# Mutating a minibinder against a peptidase M12B domain-containing protein

The target is a peptidase M12B domain-containing protein from Clupeocephala.

Target sequence: NLDSVLIITTLLATIHMLKYIYLFKSLAVSLSQFYRPLNVRVALLGLEIWSDQDKIKVDKNPTETLNRFLDWRTRELLPRLRHDNAQLIMGESFDGTTVGMASQSSMCSKDRSGGVNVDHLVSVLGVASTVAHELGHNLGMSHDTADRHCQCQNEPRLGGCIMEPSTGFMPGQLFSSCSERDLSLSLLHGGGMCLFNVPQPESLLGGPRCGNLYVEKGEECDCGLLDVRKRLFEKSDCDNFIIG

Starting binder: MKDPWWDELSPEERQAVLKKIKKNAKEKGLKEVERLAQQAIEAKDDPEKQKALKEELQRAYFAAMKRH

The two are predicted to dock like this:
């Protein structure tokens, strides 16, 4: 019931690197909380920050951006780092009102396990809700459309549920009965088999390994992609954590 | 809604974030978000007013956005 999710983000030049570590930590907490009622444990494997140059051409077309990201993941990321799913958080917006897009029922696949998400800067909780929504699509969830008669324990105007296509004045933080059923059916049909692999404690935050957010006594890490030198939350030993 | 990340930003970082939000809102035609972002920028010397405007901005933003 664990998922190794890699977060990749672009850097706003005027925001210090340590604030992006705070974003990562906030995402880890929020995603764990959102998914806990479904018995899905979301483990964030690491954070890659593209501070020098984006590794893909980000497009205002969300479908094109998703396809480029997934192609880059398959060709460049997956060979050098094992992970089940990758989410891009980008500083540029798509056309229209779209803030995220993901491949349906693709969790664990070599080709399509991931999503793209806009960092609108308006609310970290909003970004977390979008990431949870796109992960939900990867896990086989469909939108909570009116004809499905989904049970949601949150008022629609107060954000409703995570898989609703749009929100009210707040981002959704709960999964509906439809999301629960969609997930159960997807797992029954063999989707998401990698979710039954348990990440080693060293590959999660707090272990003695490079690529997590902590450095144990006597240990040094290379400052490569996901191999970051880091200190406690207020600073890093490396100028850039991850250059894509 | 609360945003502890915002509370950790310096005043200069808050200005930069608000200016980016305003630019994005202008490009997308989100006039209410753009207006609130500008008012928050102008409130740089009143952090409580700036935070209240940021929260109003958040509500306007989520009322307009969609996920696919």
């Amino acid at each position: 019931n664990l998922d190794s999710v890699l977060i990749i983000t672009t850097l706003l030049a005027t925001i210090h690197m340590l604030k992006y570590i705070y974003l990562f930590k906030s995402l880890a907490v929020s995603l764990s909380q959102f998914y806990r009622p479904l018995n899905v444990r979301v483990a964030l494997l690491g954070l890659e920050i593209w501070s020098d140059q984006d590794k893909i051409k980000v497009d205002k077309n969300p479908t094109e951006t998703l396809n480029r990201f997934l192609d880059w993941r398959t060709r460049e990321l997956l060979p050098r780092l094992r992970h089940d799913n990758a989410q891009l958080i980008m500083g540029e917006s798509f056309d229209g009102t779209t803030v995220g897009m993901a491949s349906q029922s693709s969790m664990c696949s070599k080709d399509r396990s991931g999503g793209v998400n806009v960092d609108h800067l308006v609310s970290v909780l909003g970004v977390a809700s979008t990431v949870a929504h796109e992960l939900g699509h990867n896990l086989g969830m469909s939108h909570d459309t009116a004809d499905r008669h989904c049970q949601c324990q949150n008022e629609p105007r107060l954000g409703g549920c995570i898989m609703e296509p749009s929100t009210g004045f707040m981002p959704g933080q709960l999964f509906s009965s439809c999301s629960e059923r969609d997930l159960s059916l997807s797992l029954l049909h063999g989707g998401g088999m990698c979710l039954f692999n348990v990440p080693q404690p060293e590959s999660l935050l707090g272990g003695p390994r490079c690529g997590n957010l902590y450095v144990e006594k006597g240990e040094e890490c290379d400052c490569g992609l996901l191999d970051v030198r880091k200190r406690l939350f207020e600073k890093s030993d490396c100028d850039n954590f991850i250059i894509g | 809604m609360k945003d502890p990340w915002w509370d950790e930003l310096s005043p200069e970082e808050r200005q930069a974030v608000l200016k980016k939000i305003k630019k994005n809102a202008k490009e997308k035609g989100l006039k209410e978000v753009e207006r609130l972002a500008q008012q928050a920028i102008e409130a740089k010397d009143d952090p409580e007013k700036q935070k209240a405007l940021k929260e109003e901005l958040q509500r306007a933003y989520f009322a307009a956005m969609k996920r696919h």

All structures and binding effects described here come from computation, not from measurement.

## K54F, A64I and H68V

What do these three hydrophobic replacements do to the starting design?

Predicted binding is stronger, and the mutant becomes the baseline. Binder Phe54 packs against target Val122, whose backbone the lysine hydrogen-bonds. Binder Val68 gives up histidine's hydrogen bond to target Thr98 but still packs against Thr98 and Met101, and its backbone gains a bond to His143. Position 64 only grazes target Thr97 either way. Added nonpolar contact may help, though no single mutation can take the credit.

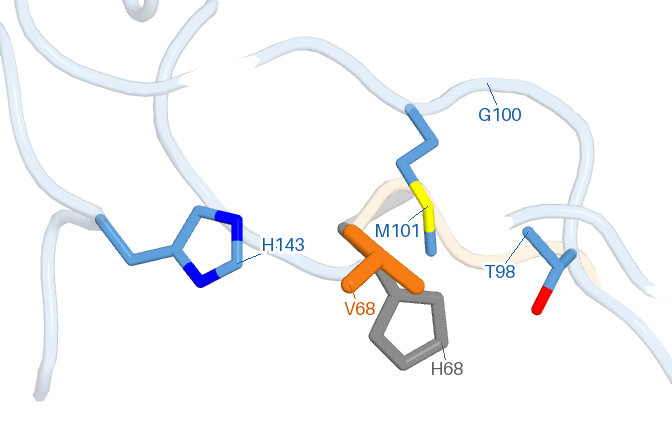
H68V beside target Thr98, Gly100, Met101 and His143, with the old side chain gray, the new one orange and target residues blue. These views use one predicted model apiece and draw its polar contacts as dashes; only those that persist from model to model count as bonds in the text.

## N24D and K28R

How does the binder respond to N24D and K28R in its first helix?

It comes out ahead in the prediction, and both mutations join the baseline. Binder Asp24 hydrogen-bonds to target Ser93, whereas asparagine has no lasting contact. Binder Arg28 also bonds to Ser93, keeping lysine's bond to the Gly96 backbone but losing the one to Phe94. Engaging the serine from two positions plausibly explains the gain.

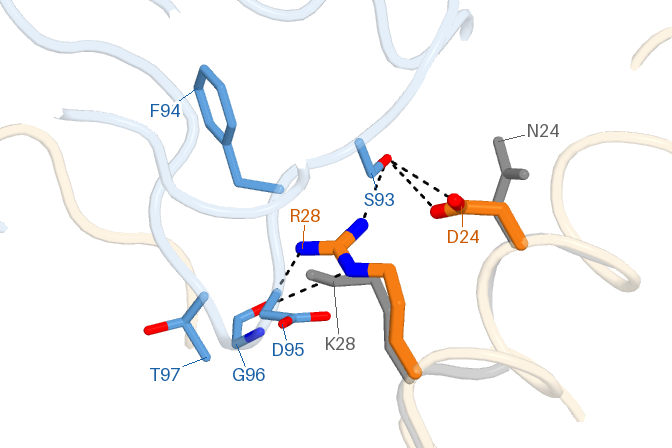
K28R and N24D near target Ser93, Phe94 and Gly96.

## I21A, R59D and Y61S

What follows from shortening these three side chains?

Predicted binding is far weaker, so the baseline stays. Binder Ala21 loses isoleucine's packing against target Leu121 and Val122. Binder Ser61 only brushes Val122, where tyrosine rests on both it and His120, and binder Asp59 hardly reaches target Phe169. The likely cost is lost nonpolar packing at several points at once.

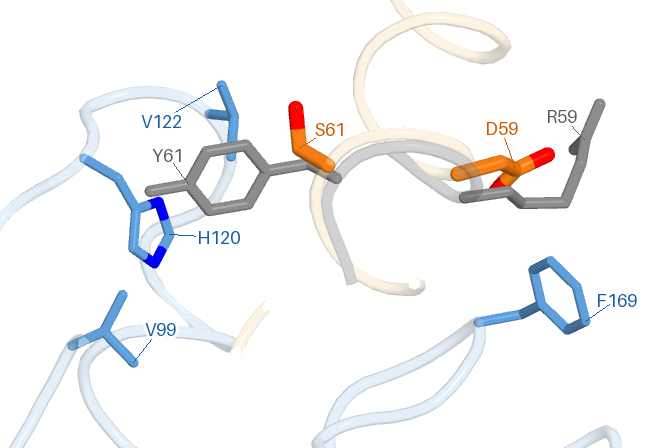
Y61S and R59D with target Val99, His120, Val122 and Phe169.

## E8L

Does E8L, in the binder's opening loop, make a difference?

Predicted binding is essentially unchanged, and the mutation is not kept. Leucine packs against target Tyr22 as glutamate does. The hydrogen bond from this position's backbone to target Lys19 disappears at little apparent cost.

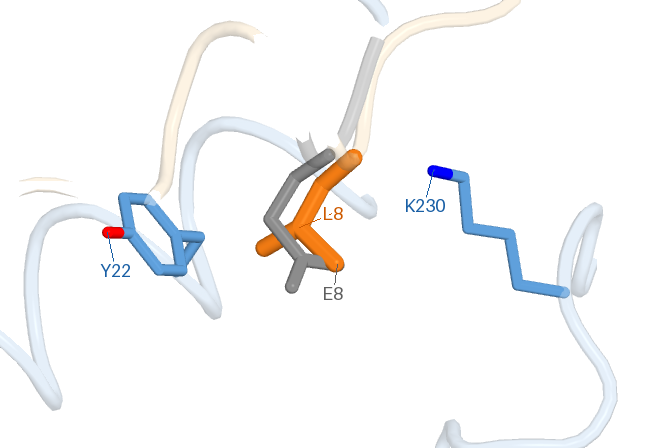
E8L with target Tyr22 and Lys230.

## L9I, E13N and R59K

How do L9I, E13N and R59K fare together?

They draw level with the baseline in silico and are left out. Binder Asn13 loses glutamate's salt bridge to target Lys19, and position 9 loses its faint touch on that lysine. Binder Lys59 still lies against target Phe169, while binder Trp5 gains contact with target Ser123. The salt bridge seems dispensable in this combination.

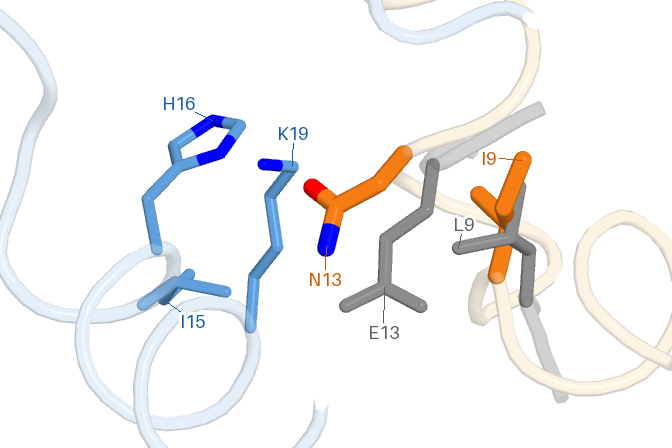
E13N and L9I near target Ile15, His16 and Lys19.

## I21L, F54Y and L57D

What happens when these mutations alter the first and third helices together?

The mutant underperforms badly in silico and is dropped. In the baseline, all three positions pack against target Val122. The mutant cannot be placed reliably on the target, so its contacts are unknown. Putting aspartate's charge in a hydrophobic cluster is a reasonable suspect, but it is not tested alone.

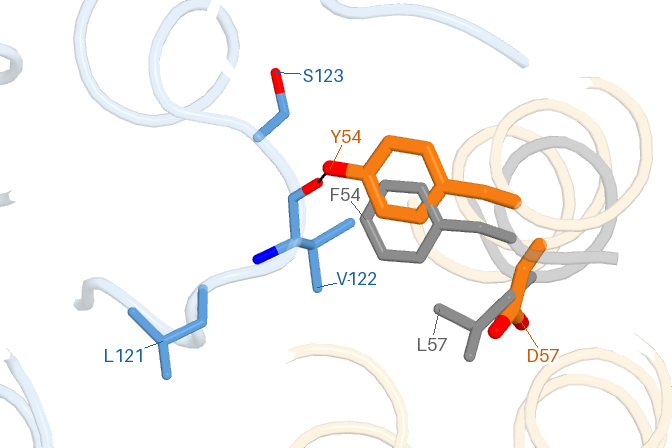
F54Y and L57D around target Leu121, Val122 and Ser123.

## I21M, L57I and F62D

Where do I21M, L57I and F62D leave the design?

It falls far behind in the prediction, with no dependable bound arrangement, and the baseline stands. Binder Phe62 normally nestles among target His120, Val122, Ser123, Gly126, Phe169, Met170 and Pro171. A small, charged aspartate probably suits this largely nonpolar pocket poorly, although the other mutations may also disturb packing around Val122.

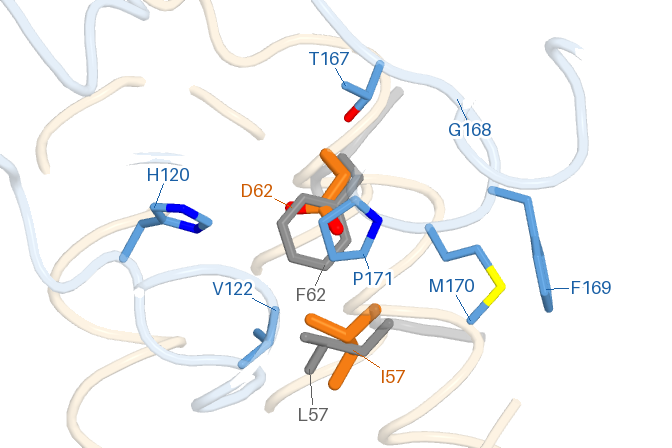
F62D and L57I with target His120, Val122, Phe169, Met170 and Pro171.

## R67H

Can histidine stand in for the binder's Arg67?

R67H is predicted to diminish binding, so arginine stays. Its long side chain hydrogen-bonds to target Ser129 and the backbones of Ile162 and Glu164. Histidine bonds to target Thr130 and His133 instead, and neighboring binder Val68 loses its backbone bond to target Gly100. The shorter ring apparently cannot match arginine's reach and spread of hydrogen-bond donors.

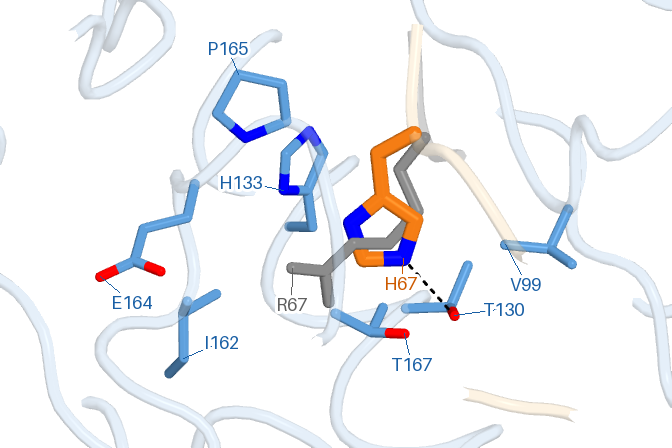
R67H among target Thr130, His133, Ile162 and Glu164.

## F62V and R67S

What is the effect of pairing F62V with R67S?

Predicted binding is much weaker, and neither is kept. No trustworthy placement emerges to show new contacts. Valine presumably underfills the pocket of binder Phe62, while serine is too short for the hydrogen bonds of binder Arg67, but their shares of the loss cannot be separated.

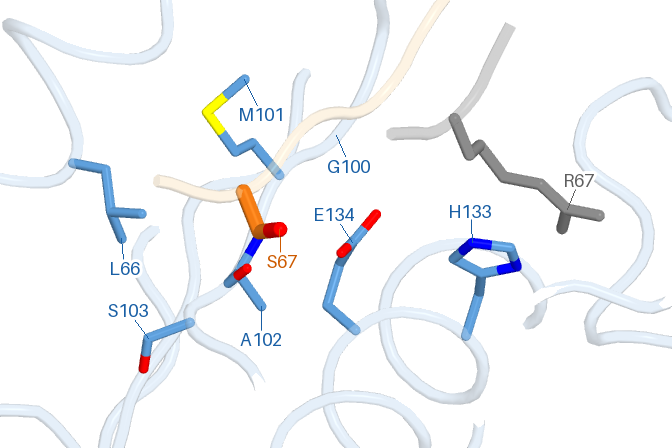
R67S, overlaid on the baseline's pose, with target Gly100, Met101, His133 and Glu134.

## K66T and R67L

How does the binder's tail take K66T and R67L?

The pair is predicted to diminish binding sharply and is discarded. In the baseline, binder Lys66 bonds to target Ser166, and its backbone pairs with target Thr97 and Val99. The mutant's position is too uncertain to read, but leucine cannot form arginine's side-chain hydrogen bonds, which may account for part of the loss.

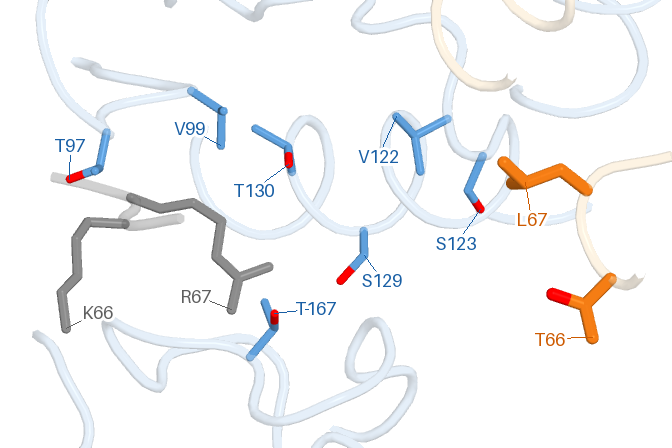
R67L and K66T, overlaid on the baseline's pose, with target Thr97, Val99, Ser129 and Thr130.

## D3E and R28K

Do these charge-preserving mutations shift the prediction?

Predicted binding holds about steady, and the baseline is retained. Binder Glu3 keeps the hydrogen bond to target Ser123 and bonds to the backbone of Val124 instead of Leu125. Binder Lys28 lets go of target Ser93 but regains the Phe94 backbone. Arginine thus seems optional at position 28 in this setting.

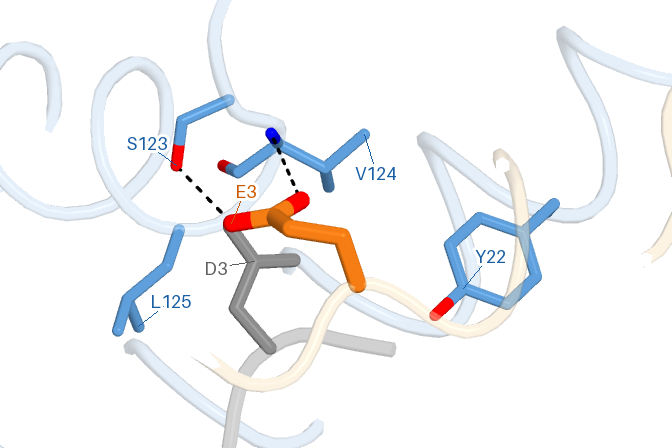
D3E beside target Tyr22, Ser123, Val124 and Leu125.

## L9V

What does trimming the binder's Leu9 to valine do?

The mutant comes out behind in the prediction, so leucine remains. Leucine only skims target Lys19 and valine only skims Leu18, which hardly explains the result. Binder Met1, Asp3 and Trp5 each lose a contact, so the effect may be indirect, through the shape of the loop.

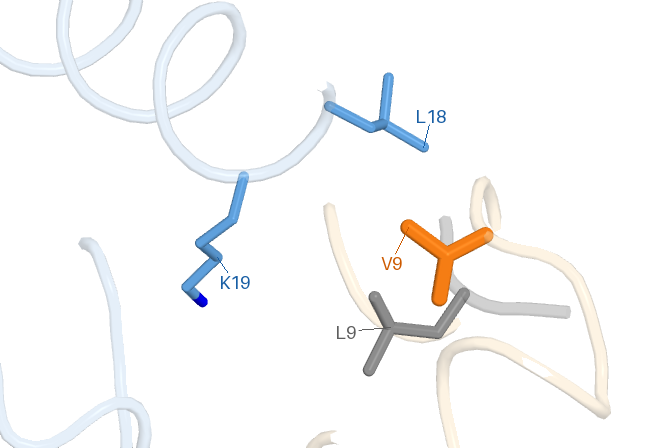
L9V near target Leu18 and Lys19.

## V68L

How does leucine compare with valine at the binder's C-terminus?

V68L performs about equally in silico and is not adopted. Both residues pack against target Thr98 and Met101, and both bond through their backbone to target Gly100 and His137. The site appears to accept either aliphatic side chain.

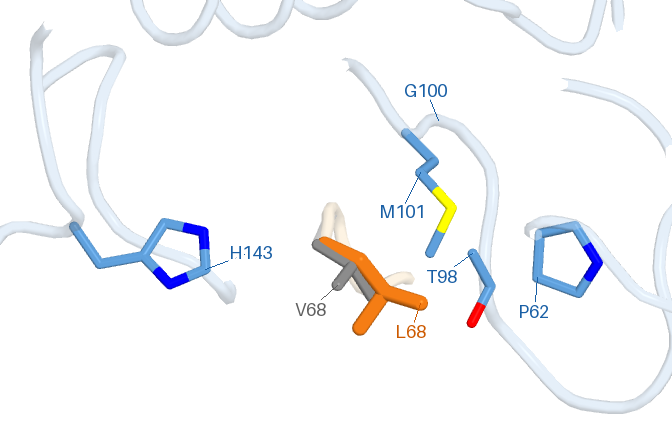
V68L with target Thr98, Gly100, Met101 and His143.

## I21Y

What does an aromatic ring do at binder position 21?

I21Y makes predicted binding far weaker and is rejected. Tyrosine still touches target Leu121 and adds a hydrogen bond to the His120 backbone, but it loses isoleucine's packing against Val122. Binder Leu57 also parts from that valine. The bulky ring probably rearranges the hydrophobic cluster at a cost the new contacts cannot repay.

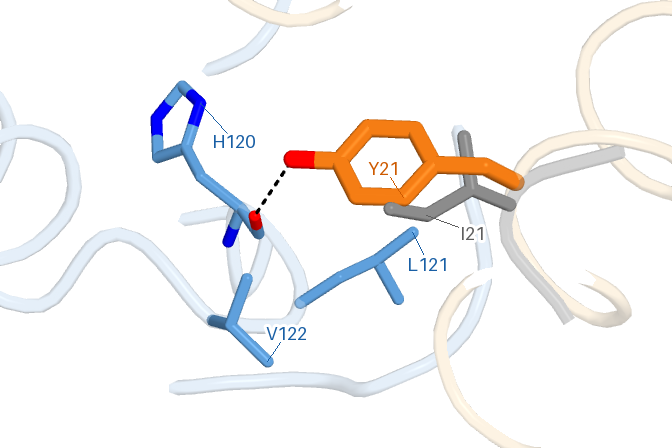
I21Y beside target His120, Leu121 and Val122.

## R59V

Does removing a positive charge with R59V matter?

The prediction is about the same, and the baseline keeps arginine. Valine lies against target Phe169 just as arginine does, suggesting that this contact relies on the side chain's carbon atoms more than its charge.

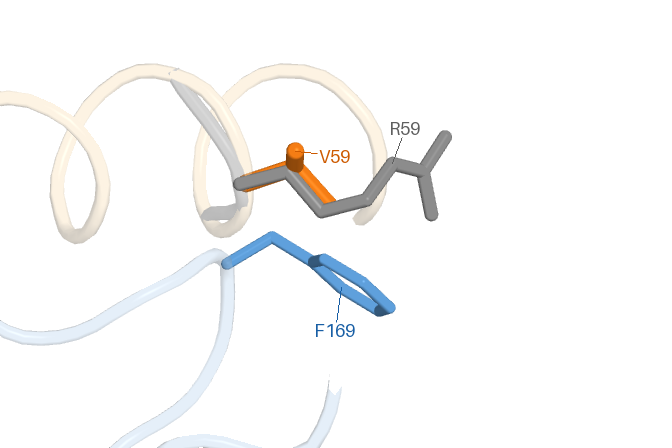
R59V next to target Phe169.

## P4E

What comes of P4E near the binder's N-terminus?

It is predicted to boost binding and enters the baseline. Proline and glutamate both make only glancing contact with target Tyr22, and binder Met1 loses its packing against target Phe34. These contacts do not explain the gain, though removing proline's backbone restraint might let the loop settle differently.

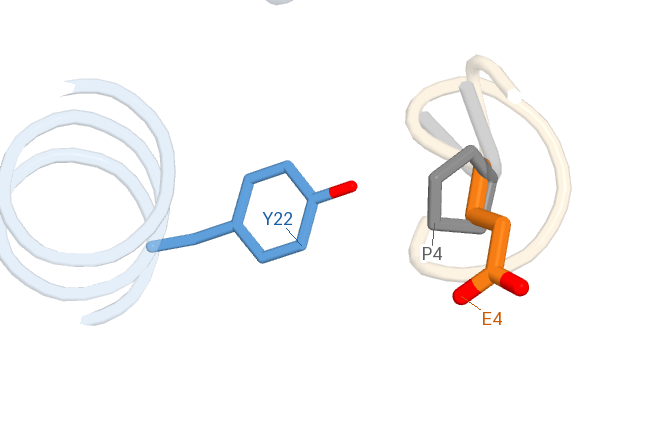
P4E near target Tyr22.

## D24N, R28K and V68D

What if binder positions 24 and 28 revert while position 68 becomes aspartate?

The mutant greatly underperforms in silico, leaving the baseline in place. Both hydrogen bonds to target Ser93 vanish. Binder Asp68 still touches target Met101 but loses the packing against Thr98 and the bond to His143. Undoing a favorable pair and adding charge where aliphatic residues fit may both contribute.

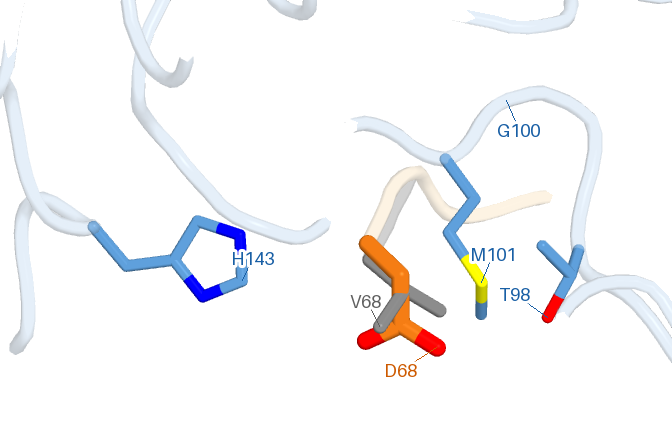
V68D with target Thr98, Gly100, Met101 and His143.

## P4E, N24D, K28R, K54F, A64I and H68V together

The best design carries these six mutations, and its predicted binding is far stronger than that of the starting binder.

Final binder: MKDEWWDELSPEERQAVLKKIKKDAKERGLKEVERLAQQAIEAKDDPEKQKALFEELQRAYFAIMKRV

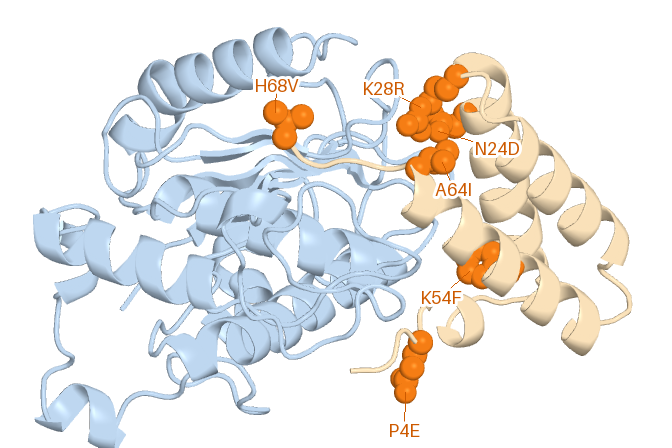
The final complex, with the target pale blue, the binder pale orange and side chains that differ from the start as orange spheres.

## What does this target want from a binder?

The predictions favor close hydrophobic packing around target Val122, supplied by binder Ile21, Phe54, Leu57 and Tyr61, with binder Phe62 filling the adjoining pocket. In the binder's tail, they favor backbone pairing with the target, a long hydrogen-bonding arginine at 67, and valine or leucine at 68. Binder Asp24 with a basic residue at 28 suits the target loop around Ser93.

In the binder's opening loop, glutamate is preferred to proline at 4 and leucine to valine at 9, for unclear reasons. Position 8 tolerates leucine, and position 59 tolerates valine.

The clearest interface changes to avoid are tyrosine at 21 and histidine at 67, each predicted to weaken binding alone. Combined mutants also argue, less directly, against shrinking positions 21, 61 and 62, or placing aspartate at 57, 62 or 68.